The target was the EfeO-type cupredoxin-like domain-containing protein from Cystobacter.

Target sequence: MAQLTVFIGTASQATYSGTPPVVKPGDSVLFILQNRTDTVTVEFDSGSPFSQKTFVLAGANTFTAQQTKTVVAGASGTYRFQAVPGLLPGQPGTVSGDIDVTPPQSPLP

Starting minibinder sequence: SLTFEEIKEEIKNNLQRFFRRLDVSEEERDSPEKRERFRDEMLSAVMSEYDKYLEEQGLSEEEKERLREFLREQFFFLFYILFYLN

Predicted complex (target, then binder):
Amino acid sequence: MAQLTVFIGTASQATYSGTPPVVKPGDSVLFILQNRTDTVTVEFDSGSPFSQKTFVLAGANTFTAQQTKTVVAGASGTYRFQAVPGLLPGQPGTVSGDIDVTPPQSPLP
Amino acid sequence: SLTFEEIKEEIKNNLQRFFRRLDVSEEERDSPEKRERFRDEMLSAVMSEYDKYLEEQGLSEEEKERLREFLREQFFFLFYILFYLN
């Protein structure tokens, strides 16, 4: 299975291990905070390619600064997310991004 | 220049908002060990972020300690509600 890494830093746009950020159902996606130690909520407001629409990364601890999510079987298309400071004011601003999910290759036999 | 009581109220409100935004996964509900490890790691991170914030507020050491304890108590209460009562 292919894997994508989503870097959530201090810039307004997320960066990725691959461009464009394309995955397939069943793929693993790693979300990881970069250059920030605050608590961030990742929100997929218009639908999520994962089983969760909202999850948290907390940058002061390496275990909570990253999470791996698996693309659900029914996911297809472009899913937009925002990573917003979730706890205290005065943090780096919102980071926006998307995940593009293509259907699995399903060749006729 | 926030007072002790104002900061206490902000902690309560911020944590309530934080937990309201969480989407509970089936994996976390079904694995007590994963749930407790997540709780402990998240609390550590939240406390670290708040330690920095509290140092900036001009509070006495006693006041900061009381707010850290209040934050811990609120965190465990809200976590319990989220994962055990709902």
């Amino acid at each position: 299975m292919a894997q994508l890494t989503v870097f959530i830093g201090t810039a307004s746009q997320a960066t990725y291990s691959g461009t464009p950020p394309v995955v397939k159902p069943g793929d693993s996606v790693l979300f990881i905070l970069q250059n920030r130690t605050d608590t961030v909520t990742v929100e997929f407001d218009s639908g999520s390619p994962f089983s969760q629409k909202t999850f948290v990364l907390a940058g002061a601890n390496t275990f909570t600064a990253q999470q791996t999510k698996t693309v659900v079987a029914g996911a297809s298309g472009t899913y937009r997310f925002q990573a917003v400071p979730g706890l205290l004011p005065g943090q780096p601003g919102t980071v926006s991004g998307d995940i593009d999910v293509t259907p699995p290759q399903s060749p006729l036999p | 220049s926030l007072t002790f009581e104002e900061i206490k109220e902000e902690i309560k409100n911020n944590l309530q908002r934080f937990f309201r935004r969480l989407d509970v996964s089936e994996e976390e509900r079904d694995s007590p060990e994963k749930r407790e490890r997540f709780r402990d790691e998240m609390l550590s991170a939240v406390m670290s972020e708040y330690d920095k914030y509290l140092e900036e507020q001009g509070l006495s050491e006693e006041e900061k300690e009381r707010l850290r304890e209040f934050l811990r108590e609120q965190f465990f209460f809200l976590f319990y509600i989220l994962f055990y009562l709902n």

All structures and effects on binding were computed estimates, and none was tested experimentally.

The first variant put isoleucine in place of binder Leu22, a loop residue lying against target Val56, and alanine in place of Lys52 in helix 3, which hydrogen-bonded to target Thr37. Introducing them left predicted affinity about unchanged, and the starting design remained the current lead. Ile22 only grazed target Thr54 and Val56, and Ala52 made no lasting contact, suggesting that the lysine's bond contributed little.

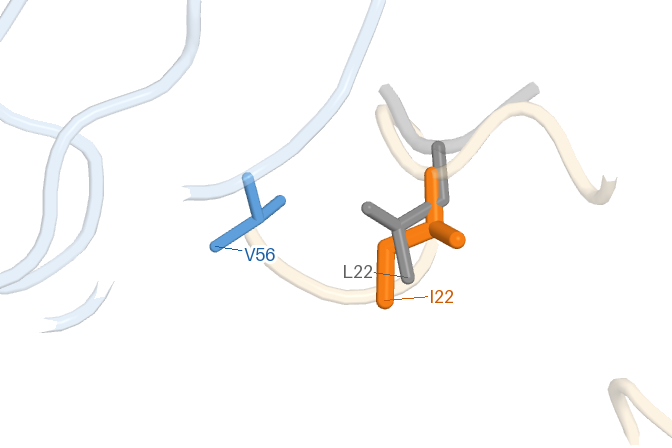
Isoleucine in place of binder Leu22 beside target Val56, with the old side chain gray, the new one orange and target residues blue. Each close-up shows one of several predicted models, with close polar atoms joined by dashes; the text goes by what most predictions agree on, which may be fewer bonds.

Glutamine was tried in place of Arg17, a helix 1 residue that brushed target Leu87. Binding was expected to stay level with the current lead, which was kept. Gln17 had no persistent partner, and so marginal a contact was probably dispensable.

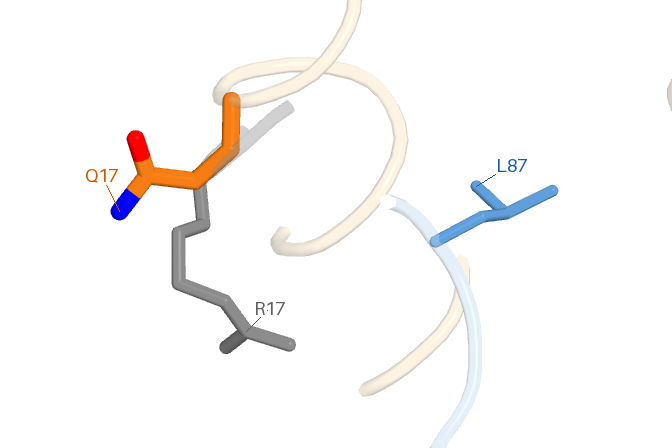
Glutamine in place of binder Arg17, near target Leu87.

Alanine went in place of Glu41 in helix 3, which hydrogen-bonded to target Asn61 and rested on Phe63. Modeled affinity held steady, and the substitution was not adopted. Ala41 still met the phenyl ring, and the lost hydrogen bond may have offered little advantage over bonding to water.

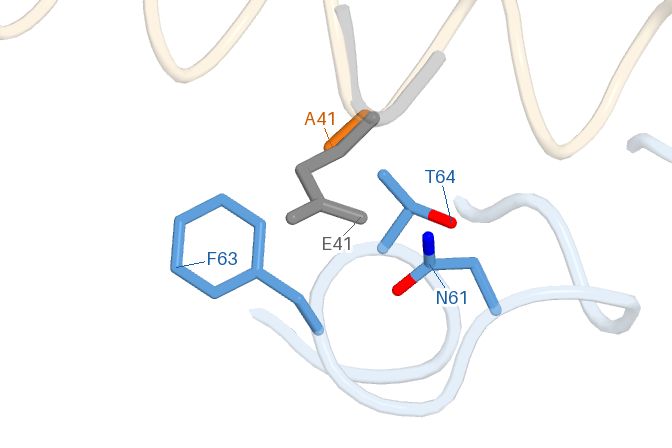
Alanine in place of binder Glu41, with target Asn61, Phe63 and Thr64.

The next variant carried methionine in place of Phe18 in helix 1, which contacted target Thr39 and Val56, and leucine in place of Met42 in helix 3, which contacted target Val56, Ala58 and Thr64. Its predicted grip was far tighter, and it became the current lead. Met18 lay against target Leu87, while Leu42 retained Val56. Binder Leu22 and Phe38 gained contacts with target Phe55 and Val56, respectively, and binder Asp23 formed a backbone-to-backbone hydrogen bond with target Thr54. The pair may have let the binder settle better against this strand, although neither substitution was tested alone.

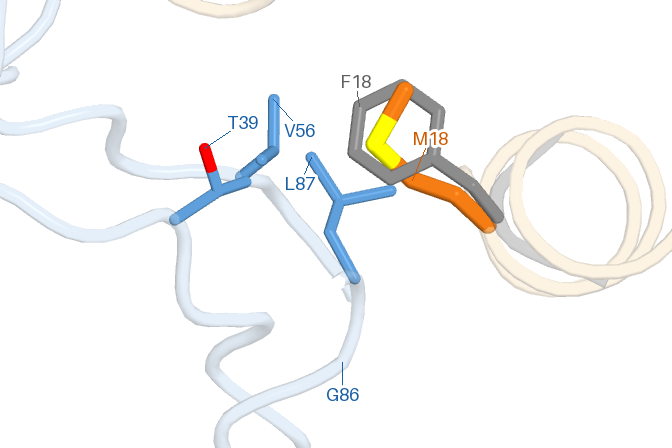
Methionine in place of binder Phe18, with target Thr39, Val56, Gly86 and Leu87.

Serine in place of Glu41, which engaged target Asn61 and Phe63, was combined with methionine in place of Leu42, which touched target Val56. The predictions indicated a large setback, and neither was retained. Ser41 kept a backbone bond to Asn61 and contact with Phe63, and Met42 reached Val56 and Thr64, but the newly gained contacts of binder Leu22, Asp23 and Phe38 vanished. This hinted that leucine supported that arrangement, though serine could have shared the blame.

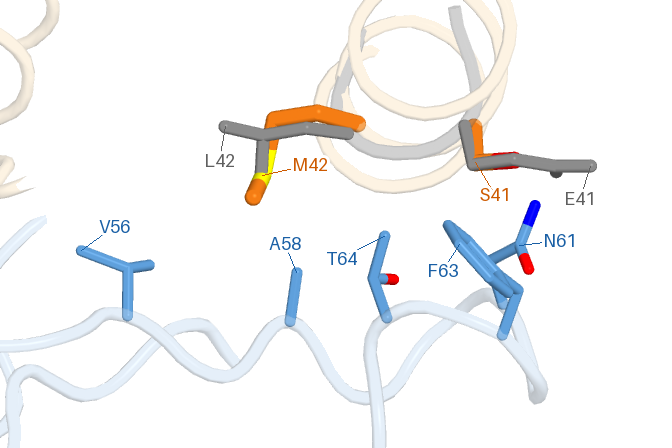
Serine and methionine in place of binder Glu41 and Leu42, with target Val56, Ala58, Asn61, Phe63 and Thr64.

In helix 3, alanine was placed at Ser48, which skimmed target Ala60, and proline at Tyr53, which leaned on target Leu88 and Pro89. Computed affinity stayed level, so the current lead stood. Ala48 still skimmed Ala60, Pro53 scarcely reached Leu88, and binder Asn14 and Asp23 each lost a hydrogen bond. Proline usually disturbs helices, and the contacts did not explain this tolerance.

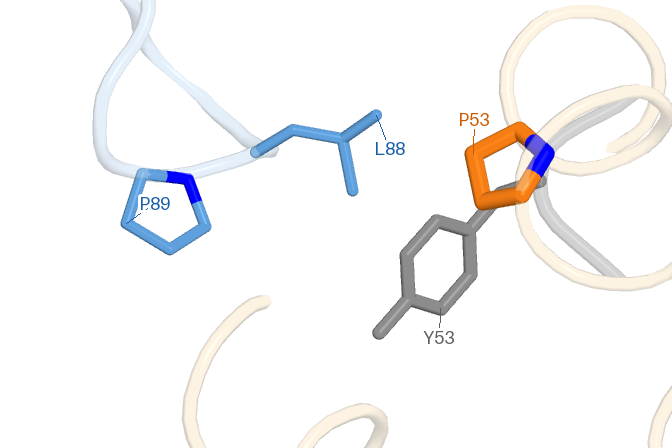
Proline in place of binder Tyr53, with target Leu88 and Pro89.

Another helix 3 variant had alanine in place of Arg37, tyrosine in place of Val46 and glutamine in place of Tyr50. The original residues touched target Phe63, Leu87, and both Leu87 and Leu88, respectively. Introducing the three sharply decreased predicted affinity, and they were discarded. No reliable binding pose emerged. Crowding at position 46 and lost nonpolar surface at 50 were plausible but unseparated causes.

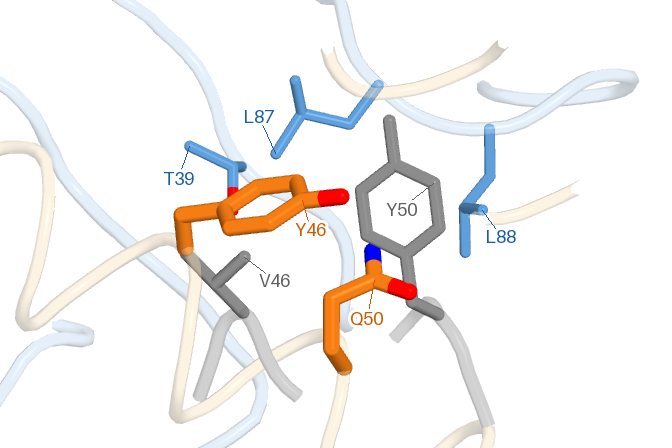
Tyrosine and glutamine in place of binder Val46 and Tyr50, with target Thr39, Leu87 and Leu88.

Lysine was put in place of Arg20, Arg29 and Glu62, in helices 1, 2 and 4, none of which consistently touched the target. Binding was expected to decrease, and the current lead was kept. The lysines also stayed clear of the target, yet binder Met18 lost target Leu87, Phe38 lost target Val56, and Glu41 lost its backbone bond to target Asn61. Any effect was presumably indirect.

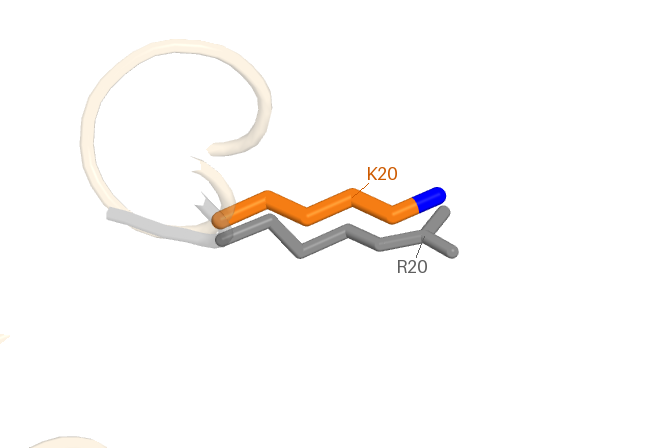
Lysine in place of binder Arg20, with no target residue close enough to draw.

Aspartate in place of Ser25, a loop residue against target Gln52, accompanied lysine in place of Arg37, which lay on target Phe63, and arginine in place of Lys52, which by then lacked a steady partner. Modeled affinity went up, and all three entered the current lead. Asp25 kept Gln52 and added a salt bridge to target Lys69, Lys37 kept Phe63, and Arg52 hydrogen-bonded to target Thr37, including its backbone. Either new polar link could have helped.

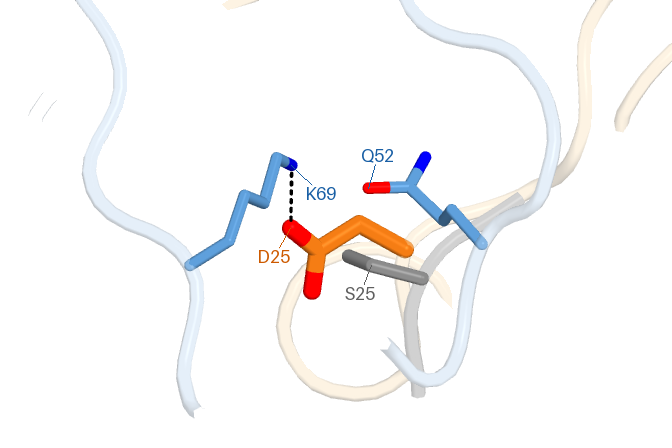
Aspartate in place of binder Ser25, with target Gln52 and Lys69.

Lysine was then tried alone in place of Arg21 in helix 1, which formed a salt bridge with target Glu43 and a backbone hydrogen bond to Thr54. The predicted grip was tighter, making this variant the current lead. Lys21 preserved both interactions and also nestled against Glu43, suggesting that the slimmer cation fitted better.

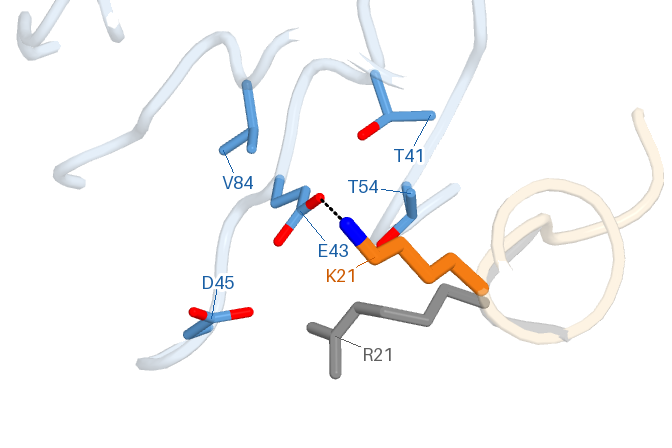
Lysine in place of binder Arg21, with target Thr41, Glu43, Asp45, Thr54 and Val84.

Arginine was put in place of both Lys21, the partner of target Glu43, and Glu41, the partner of target Asn61 and Phe63. This was likely a major setback for computed binding and was not carried forward. The model found no dependable pose. Because the variant differed from the previous lead only by Arg41, that long, positive side chain probably caused most of the damage.

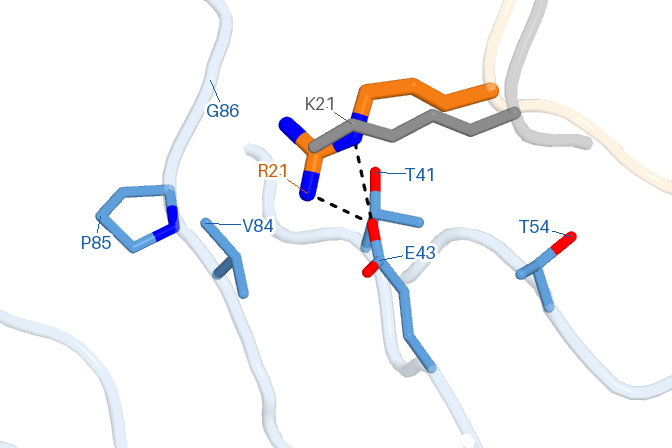
Arginine in place of binder Lys21, with target residues including Thr41, Glu43, Thr54 and Val84.

Leucine went in place of Phe38, which reached from helix 3 to target Val56. Predicted affinity fell, and phenylalanine was retained. Leu38 merely brushed target Phe63, apparently being too short to cover Val56, and binder Arg52 lost its bond to the backbone of target Thr37.

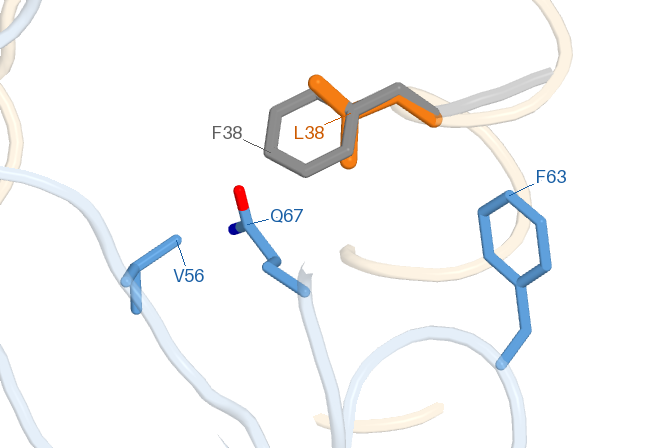
Leucine in place of binder Phe38, with target Val56, Phe63 and Gln67.

Alanine in place of Glu41, still engaged with target Asn61 and Phe63, was revisited in this background. Introducing it left modeled affinity essentially unchanged, and the current lead stayed. Ala41 kept only Phe63, and binder Arg52 released target Thr37. Binder Phe38 gained target Phe63 and Thr64, perhaps compensating.

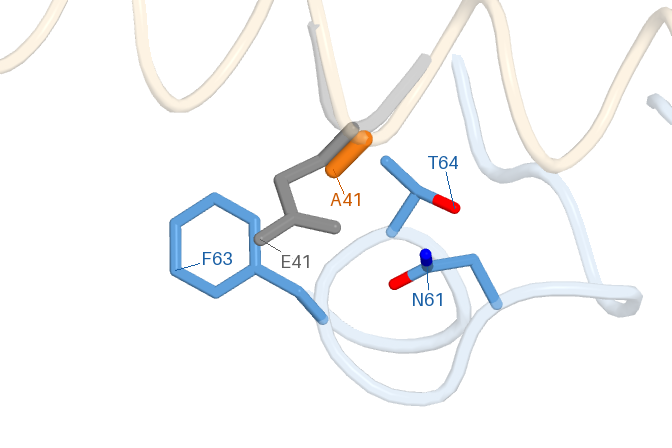
Alanine in place of binder Glu41, beside target Asn61, Phe63 and Thr64.

Glutamine was tried in place of Asp25, which touched target Gln52 and paired with Lys69. Binding was expected to decrease, so aspartate stayed. Neutral Gln25 lost the salt bridge and only skirted target Ser51 and Gln52, supporting a real contribution from the charge pair.

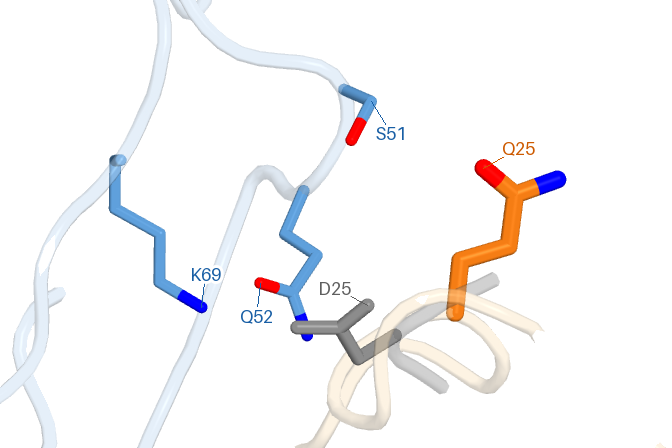
Glutamine in place of binder Asp25, with target Ser51, Gln52 and Lys69.

Glutamine in place of Leu22, which spanned target Thr54, Phe55 and Val56, was combined with isoleucine in place of Val46 and leucine in place of Tyr50, both neighbors of target Leu87. Predicted affinity went down steeply, and the variant was dropped. Gln22 retained only Phe55, Ile46 kept Leu87, and Leu50 touched only target Leu88. Binder Asp23 lost its bonds to the backbone of target Thr54. A polar residue at 22 may have loosened the loop, but its effect was not isolated.

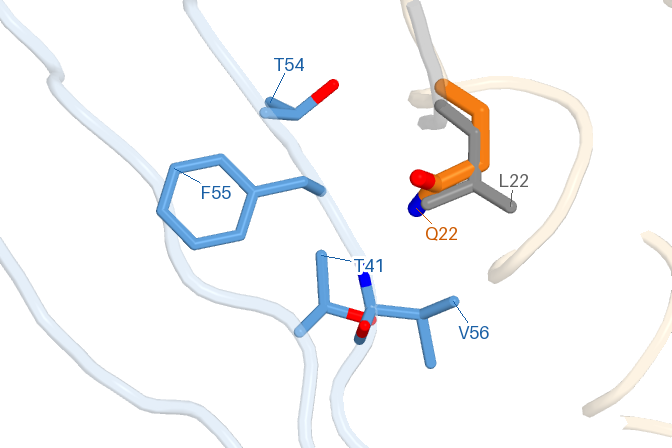
Glutamine in place of binder Leu22, with target Thr41, Thr54, Phe55 and Val56.

Proline in place of Val24, a loop residue grazing target Gln52, came with serine in place of both Asp25, the partner of target Lys69, and Glu41, the partner of target Asn61. The modeled grip was far looser, leaving the current lead in place. Pro24 and Ser25 hardly met Gln52, Ser41 kept only target Phe63, and binder Glu49 sat near the like-charged target Asp38. The missing salt bridge probably explained part of the decline.

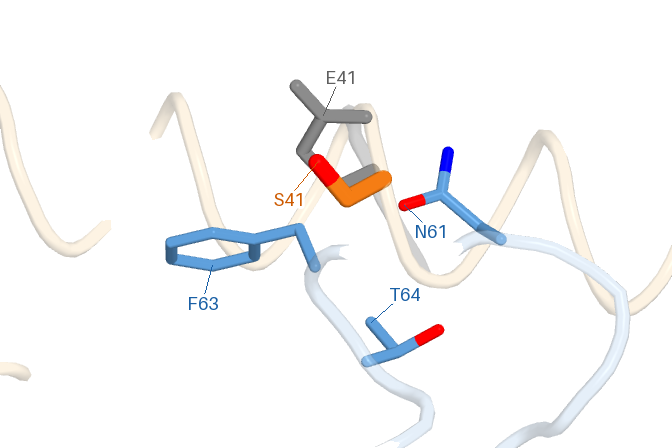
Serine in place of binder Glu41, with target Asn61, Phe63 and Thr64.

Serine was placed at Asn14 in helix 1, which bonded to the backbone of target Leu87, histidine at Phe38, which covered target Val56, and asparagine at Glu41, beside target Asn61 and Phe63. The predictions pointed to a setback, and none was kept. Ser14 preserved its contacts and Asn41 kept some, whereas His38 left Val56 and barely reached target Thr64 and Gln67. As with Leu38, uncovering Val56 was a plausible cost.

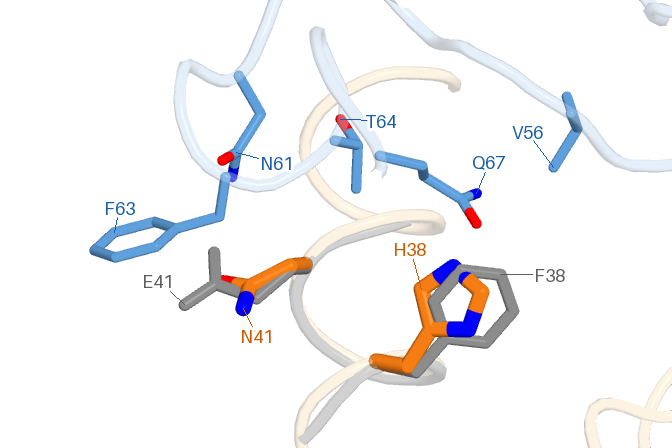
Histidine and asparagine in place of binder Phe38 and Glu41, with target Val56, Asn61, Phe63, Thr64 and Gln67.

Asparagine in place of Lys21, which paired with target Glu43, was joined by isoleucine in place of Leu22, which spanned target Thr54 to Val56, and tyrosine in place of Ser44 in helix 3, which brushed target Asn61. Computed affinity fell, and the current lead was kept. Asn21 touched target Thr41 and Thr54 without a salt bridge, Ile22 kept only Val56, and Tyr44 rested on Asn61. Binder Asp23 lost hydrogen bonds to target Gln52, Lys53 and Thr54. These polar losses probably outweighed the added contacts.

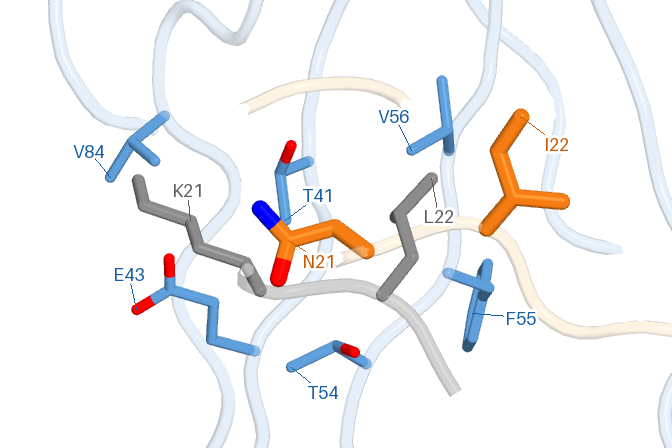
Asparagine and isoleucine in place of binder Lys21 and Leu22, with target residues including Glu43, Thr54, Phe55 and Val56.

The best design overall carried Met18, Lys21, Asp25, Lys37, Leu42 and Arg52. It was predicted to bind far better than the starting design, with a confidently modeled interface.

Final sequence: SLTFEEIKEEIKNNLQRMFRKLDVDEEERDSPEKREKFRDELLSAVMSEYDRYLEEQGLSEEEKERLREFLREQFFFLFYILFYLN

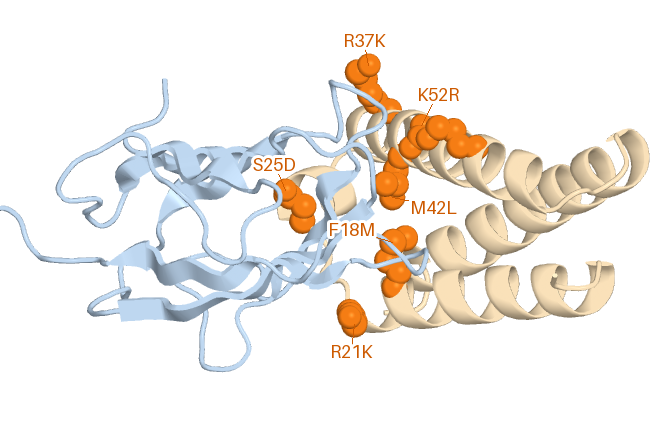
The final complex, with the target pale blue, the binder pale orange and side chains differing from the start as orange spheres.

The predictions favored nonpolar coverage of two target patches. Binder Leu22, Phe38 and Leu42 gathered around target Val56, while binder Met18, Val46 and Tyr50 met the loop bearing target Leu87 and Leu88. Binder Asp23 hydrogen-bonded along target Gln52 to Thr54. Complementary charges were also favored, with lysine at binder position 21 facing target Glu43 and aspartate at 25 facing target Lys69. Binder positions 17, 48 and 53 appeared more permissive, and 41 accepted glutamate or alanine. The predictions argued against arginine at 41, leucine at 38 and removal of either salt bridge. On evidence from combined substitutions only, they also disfavored serine at 41, a return to methionine at 42, polar residues at 22 or 38, and changing Val46 and Tyr50 together.